Client: The target is an anti-anti-sigma factor from Thermomonosporaceae.

Target sequence: MTVWRTTGGEGGPDPGAREAPRYDIVEHDSALLRITAASGAPRVLLAGEVDVSNTAEVARALRAVQERASGDLHADLAGVEFMDVAGLRAFSEAARALHDRGGLLVLHGVPLHIERLFTLIGWHTTPGLEIHCPPPR

Starting binder: MELTEEEKEKLKEYAMRMLIELMEDMEDEEQAREAIEVMKEFLKENGVDPEELKRKYYPFLAKRRRRQ

Predicted complex (target, then binder):
Amino acid sequence: MTVWRTTGGEGGPDPGAREAPRYDIVEHDSALLRITAASGAPRVLLAGEVDVSNTAEVARALRAVQERASGDLHADLAGVEFMDVAGLRAFSEAARALHDRGGLLVLHGVPLHIERLFTLIGWHTTPGLEIHCPPPR
Amino acid sequence: MELTEEEKEKLKEYAMRMLIELMEDMEDEEQAREAIEVMKEFLKENGVDPEELKRKYYPFLAKRRRRQ
């Protein structure tokens, strides 16, 4: 019995197996940080650096998505190269606001050192916050 | 994982900013030491010498020891 009915090696086992959200709403676009949102889902994508100079824009973008959709909000941070404590605080505050409305803020692609710092300062237990590190692949 | 010299400098600046900001929110010296170790490990994992971080923070840490 062969386990390769799809003949492994032809484009691999994952060619478009997951449909990625389309991030076609620009919430913020600067040299330092780009924030885009999906039009049909409560998801945002951040790319660049998050610091005190742009945390207000992060908060505004998250609120705008919340106003368009209910339920859990997902933020993809895989493209965030740097984030300071102001950035951590902004996400913690947004999670608390979502918690008050019965939802979660789910952070995806959080760099390992950021997750360690969240844990160290106790903010990983912020009500409404869920943190996911990148998979080991 | 060979970073350019410019990238290494950016990581050192980042680690310094993080530690300064964290220490402003921390009153516990042990917690501050743990934060320093997290950032030192981060630098090592990225091929950056954490000794440069120690040079910038050593006078600051010495001042905190004297409060004991």
């Amino acid at each position: 019995m062969t386990v390769w009915r799809t003949t492994g090696g032809e484009g691999g086992p994952d060619p478009g197996a997951r449909e990625a959200p389309r991030y076609d709403i620009v919430e913020h676009d600067s040299a330092l940080l780009r924030i885009t949102a999906a039009s049909g889902a409560p998801r945002v994508l951040l790319a660049g650096e998050v610091d005190v100079s742009n945390t207000a824009e992060v908060a505004r973008a998250l609120r705008a998505v919340q106003e368009r959709a209910s339920g859990d909000l997902h933020a993809d941070l895989a493209g965030v190269e740097f984030m300071d404590v102001a950035g951590l605080r902004a996400f913690s505050e947004a999670a608390r606001a979502l918690h008050d409305r019965g939802g979660l803020l789910v952070l995806h692609g959080v760099p390992l050192h950021i997750e360690r710092l969240f844990t160290l300062i106790g903010w990983h237990t912020t009500p409404g916050l869920e943190i996911h590190c990148p998979p080991p692949r | 994982m060979e970073l350019t010299e410019e990238e290494k400098e950016k990581l050192k600046e980042y680690a310094m900013r993080m530690l300064i900001e964290l220490m402003e929110d921390m009153e516990d010296e042990e917690q501050a030491r743990e934060a320093i170790e997290v950032m030192k490990e981060f630098l090592k994992e990225n091929g950056v010498d954490p000794e440069e971080l120690k040079r910038k923070y050593y006078p600051f840490l010495a001042k905190r020891r004297r409060r004991q």

Consultant: All structures and outcomes here are computational predictions, judged at the interface rather than measured.

Client: What happens when the binder takes Met18 to Ile, Glu34 to Met and Ala35 to Met?

Consultant: Met18, in helix 1, rests on the target's Asp84 and Leu117. In helix 2, Glu34 contacts target Leu120 and Ala35 grazes it. The variant is predicted to bind worse than the start. It has no reliable placement, so contacts cannot tell us which substitution hurts.

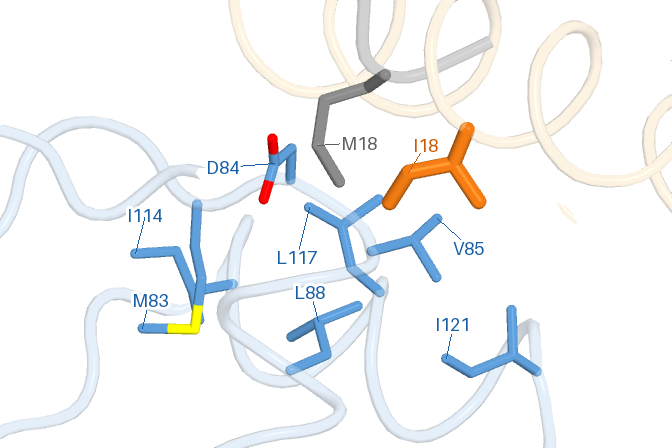
Met18 to Ile, with the old side chain gray, the new one orange and target residues, including Asp84 and Leu117, blue. The close-ups each come from a single predicted structure, whose polar contacts are dashed; the text follows the consensus of the predictions, so the two can differ.

Client: And Leu22 to Pro?

Consultant: Leu22, in helix 1, lies against the target's Val85 and Leu117. This variant underperforms the start in silico, with no dependable binding arrangement. Proline lacks a backbone NH, so it probably disturbs the helix as well as removing hydrophobic bulk.

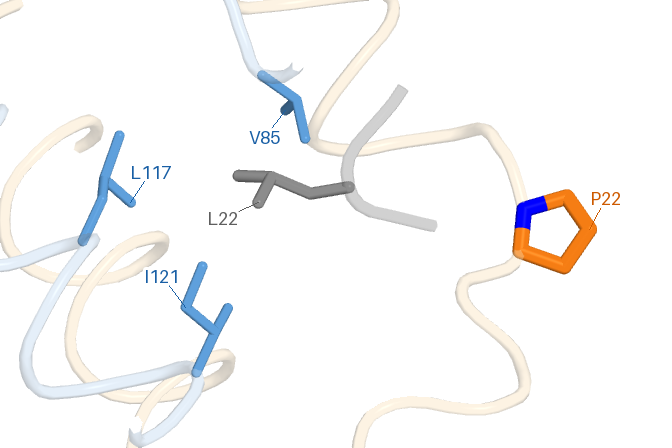
Leu22 to Pro, overlaid on the earlier pose, near target Val85, Leu117 and Ile121.

Client: What about Asp25 to Tyr?

Consultant: Asp25, in helix 1, forms a salt bridge with target Arg89. The variant is a far better predicted binder and becomes the best design so far. Tyr25 hydrogen-bonds to Arg89 and meets the target's Val85 and Trp123, while binder Leu22 trades Val85 for target Leu120 and Ile121. Tyrosine likely suits this spot by covering hydrophobic surface while keeping a polar link.

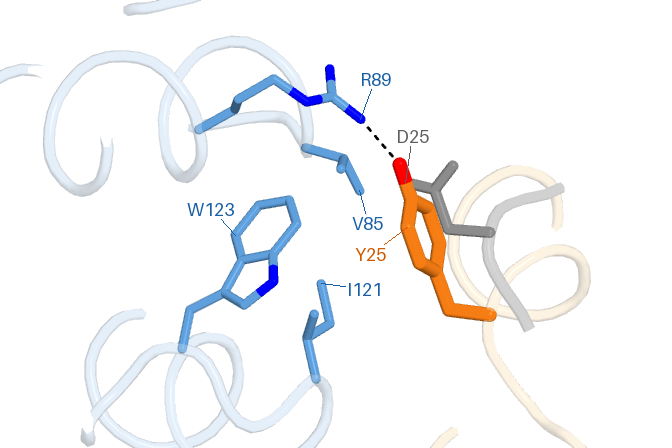
Asp25 to Tyr among target Val85, Arg89, Ile121 and Trp123.

Client: How do Tyr14 to Ile and Leu22 to Phe fare on that design?

Consultant: Tyr14, in helix 1, touches the target's Phe82 and His113 and hydrogen-bonds to its Met83 backbone. Leu22 sits against target Leu117, Leu120 and Ile121. The pair scores far below the best design so far and cannot be placed confidently. Isoleucine cannot make that hydrogen bond, and phenylalanine may crowd its site, but their effects are not separated.

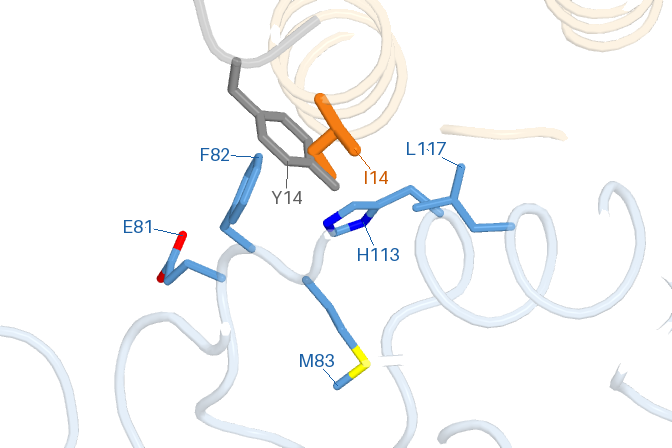
Tyr14 to Ile near target Phe82, Met83 and His113.

Client: What does Val38 to Leu do?

Consultant: Val38, in helix 2, leans on target Arg116. Leucine makes a poorer predicted binder. It reaches the target's Arg116, Leu117 and Leu120, but binder Lys10 loses target Phe82. The extra bulk may shift how the binder sits.

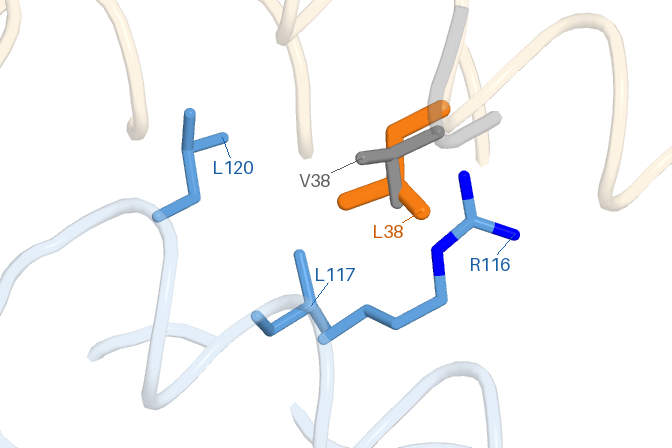
Val38 to Leu beside target Arg116, Leu117 and Leu120.

Client: And Val38 to Thr?

Consultant: Starting from the same valine against target Arg116, this variant is predicted to bind far worse. The binder sits differently, with Thr38 on target Leu120. Threonine is about valine's size, so its polarity may be the problem.

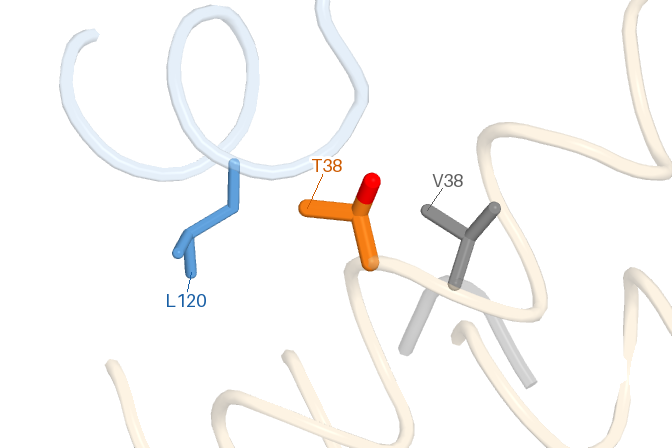
Val38 to Thr near target Leu120, with the old binder overlaid on the new pose.

Client: What about Leu11 to Ile, Glu21 to Gln and Glu34 to Arg?

Consultant: In helix 1, Leu11 touches target Phe82, while Glu21 contacts target Val85, hydrogen-bonds to its backbone and lies near the target's similarly charged Asp84. Glu34 rests on target Leu120. The variant outperforms the best design so far in silico, and all three substitutions carry forward. Gln21 keeps the Val85 contacts and hydrogen-bonds to Asp84. Ile11 stays on Phe82, Arg34 only brushes Leu120, and binder Val38 loses target Arg116. Relief of charge repulsion is a plausible reason, though no variant isolates it.

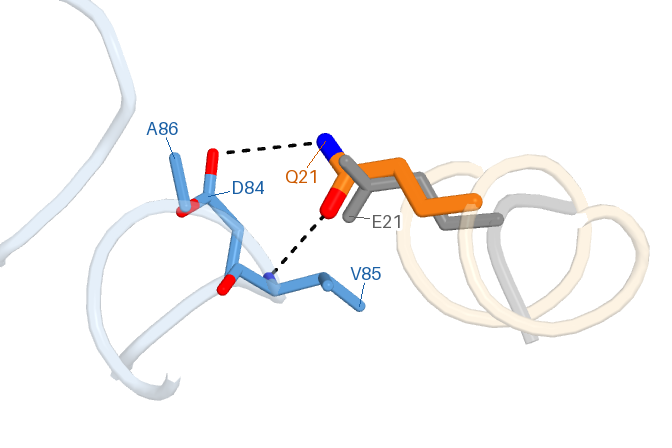
Glu21 to Gln beside target Asp84, Val85 and Ala86.

Client: How does Val38 to Leu fare in this background?

Consultant: Here Val38 contacts target Leu120. The variant scores far below the best design so far. Leucine again spans the target's Arg116, Leu117 and Leu120, so lost contacts do not explain the drop; crowding might.

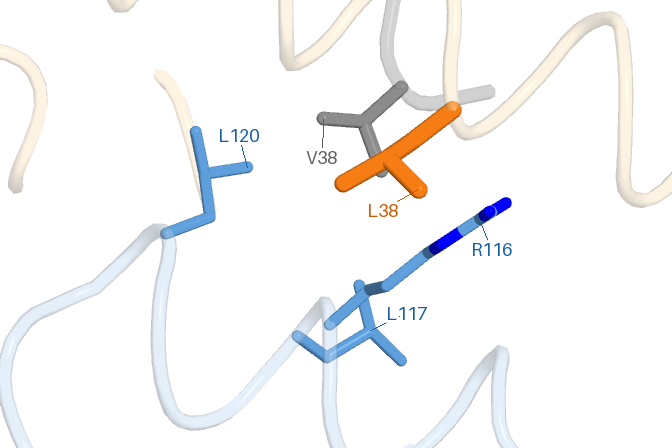
Val38 to Leu with target Arg116, Leu117 and Leu120.

Client: And Met18 to Leu with Tyr25 to Glu?

Consultant: Met18 lies across the target's Asp84, Val85 and Leu117, and Tyr25 engages its Val85, Trp123 and Arg89. This is a far poorer predicted binder, with no trustworthy placement. Losing the ring and branching a flexible side chain could both contribute.

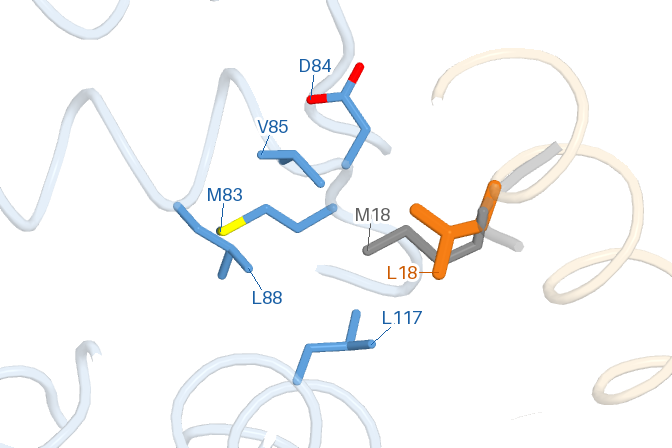
Met18 to Leu near target Asp84, Val85 and Leu117.

Client: What comes of Ile11 to Val and Asn46 to Arg?

Consultant: Ile11 touches target Phe82, while Asn46, in helix 2, has no lasting partner on the target. The variant is predicted to bind better and becomes the best design so far. Val11 keeps Phe82, and Arg46 makes a salt bridge with target Glu81 and a hydrogen bond to target His113. Binder Tyr14 also settles against target Met83. Arginine's reach and charge probably help, although valine may share the credit.

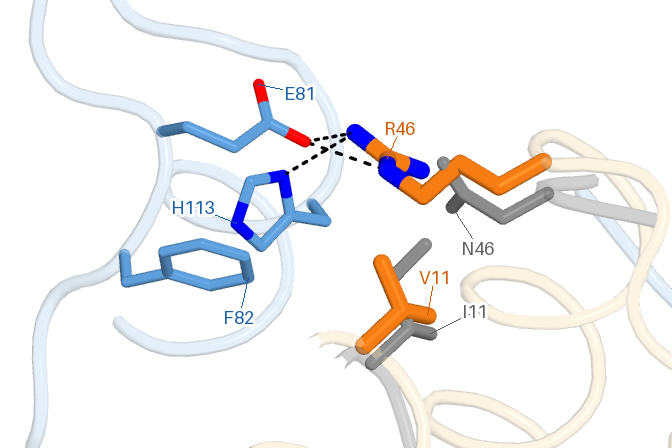
Ile11 to Val and Asn46 to Arg with target Glu81, Phe82 and His113.

Client: What about Met18 to Phe, Met39 to Phe and Phe42 to Tyr?

Consultant: Met18 contacts the target's Asp84, Val85 and Leu117. In helix 2, Met39 skims Leu117, and Phe42 meets target Phe82 and His113. The variant underperforms heavily in silico. Phe18 adds target Met83 and Leu88, and Phe39 rests on Leu117, but Tyr42 keeps only His113. The binder's Val11, Tyr14 and Leu22 lose their packing against Phe82, Met83 and Leu117, respectively. Together, the larger side chains may prop the interface apart.

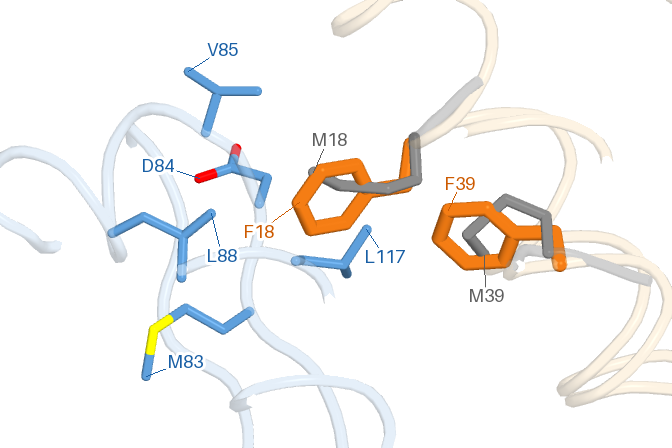
Met18 to Phe and Met39 to Phe near target Met83, Leu88 and Leu117.

Client: And Arg34 to Leu?

Consultant: Arg34 makes only glancing contact with target Leu120. The variant scores about level with the best design so far, so arginine stays. Leu34 is just as peripheral, and binder Val38 regains target Arg116. Position 34 seems to contribute little here.

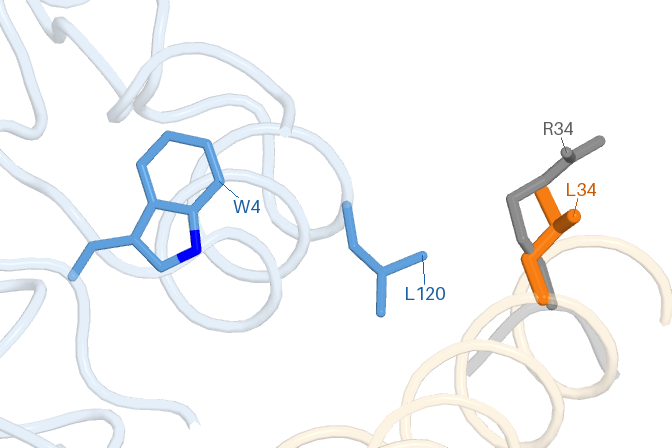
Arg34 to Leu with target Trp4 and Leu120.

Client: How about Val11 to Ala with Tyr14 to His?

Consultant: Both old residues touch target Phe82, and Tyr14 also engages the target's Met83 and His113. The pair is predicted to bind worse. Ala11 has no consistent contact, and binder Lys10 loses Phe82. His14 keeps Phe82 and hydrogen-bonds to target Glu49, but gives up His113 and Met83, including the backbone bond. The smaller side chains probably cover this patch too thinly.

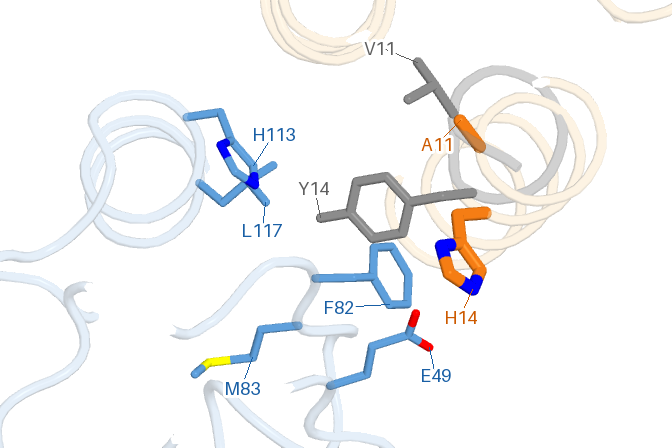
Tyr14 to His and Val11 to Ala near target Glu49, Phe82, Met83 and His113.

Client: What happens with Tyr25 to Glu and Lys54 to Arg?

Consultant: Tyr25 lies against the target's Val85, Ile121 and Trp123 and hydrogen-bonds to its Arg89. Lys54, in helix 3, has no stable target contact. The variant scores below the best design so far. Glu25 keeps Val85 and forms a salt bridge with Arg89 but loses Ile121 and Trp123, while Arg54 finds no partner. Binder Gln21 regains a hydrogen bond to target Asp84. The polar gains apparently cannot replace the ring.

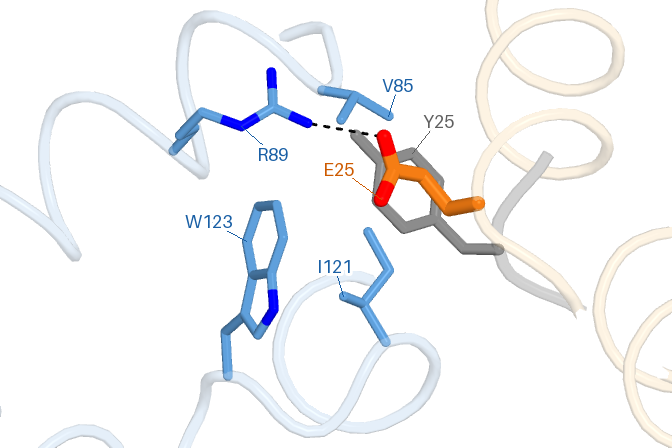
Tyr25 to Glu among target Val85, Arg89, Ile121 and Trp123.

Client: And Tyr25 to Glu with Lys56 to Ala?

Consultant: Tyr25 starts with the same contacts, and Lys56, in helix 3, has none that persist. This too is a poorer predicted binder. Glu25 pairs with target Arg89 and touches Val85 and Ile121, but not Trp123. Ala56 stays unengaged, and binder Leu22 exchanges target Leu117 and Ile121 for Val85. With both lysines outside the interface, the lost tyrosine is the likely common cause.

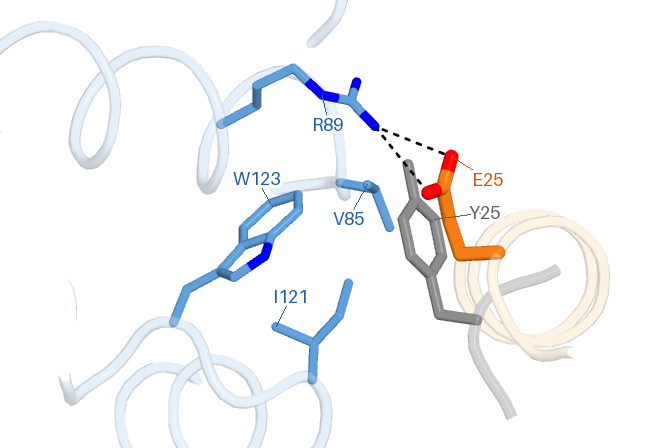
Tyr25 to Glu beside target Val85, Arg89, Ile121 and Trp123.

Client: What about Met18 to Ile with Tyr25 to Glu?

Consultant: Met18 spans the target's Asp84, Val85 and Leu117, and Tyr25 its Val85, Arg89, Ile121 and Trp123. The variant is predicted to bind far worse. Ile18 retains Asp84 and Leu117, and Glu25 retains Arg89 and Ile121, but neither holds Val85. Binder Leu22 moves from Leu117 to Val85. The drop exceeds those of the previous two variants, suggesting that isoleucine adds its own cost, perhaps through shorter reach.

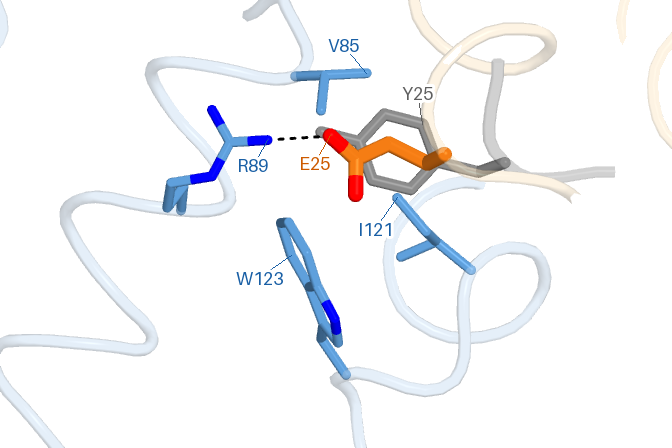
Tyr25 to Glu with target Val85, Arg89, Ile121 and Trp123.

Client: Which design is best overall?

Consultant: The one carrying Leu11 to Val, Glu21 to Gln, Asp25 to Tyr, Glu34 to Arg and Asn46 to Arg. It is predicted to bind far better than the start, with a confidently modelled interface.

Final binder: MELTEEEKEKVKEYAMRMLIQLMEYMEDEEQARRAIEVMKEFLKERGVDPEELKRKYYPFLAKRRRRQ

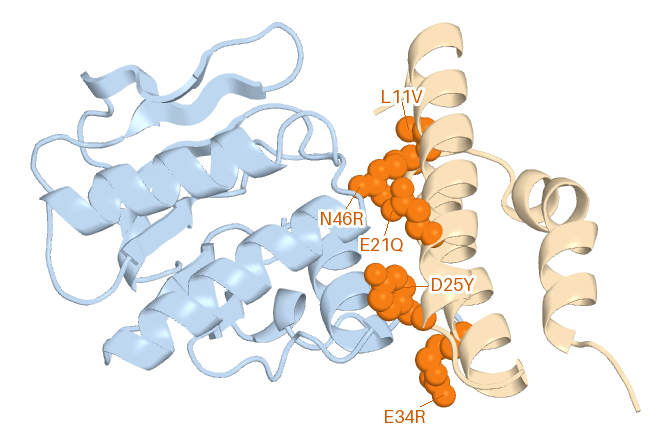
The final complex, with the target pale blue, the binder pale orange and side chains that differ from the start as orange spheres.

Client: So what does this target want from a binder?

Consultant: The predictions favor an interface carried mainly by helix 1. The clearest preference is tyrosine at binder position 25, covering the target's Val85, Ile121 and Trp123 while hydrogen-bonding to its Arg89. Largely from combined substitutions, they also favor flexible Met18 and hydrophobic Leu22 around target Leu117, neutral Gln21 beside target Asp84, and Tyr14 with a branched hydrophobic residue at 11 over target Phe82. On helix 2, they favor compact Val38, Phe42 against target Phe82 and His113, and positively charged Arg46 reaching target Glu81.

They disfavor an acidic residue at 25, proline at 22, and leucine or threonine at 38. Combinations that add aromatic bulk at 18 and 39, or shrink 11 and 14, also fare poorly.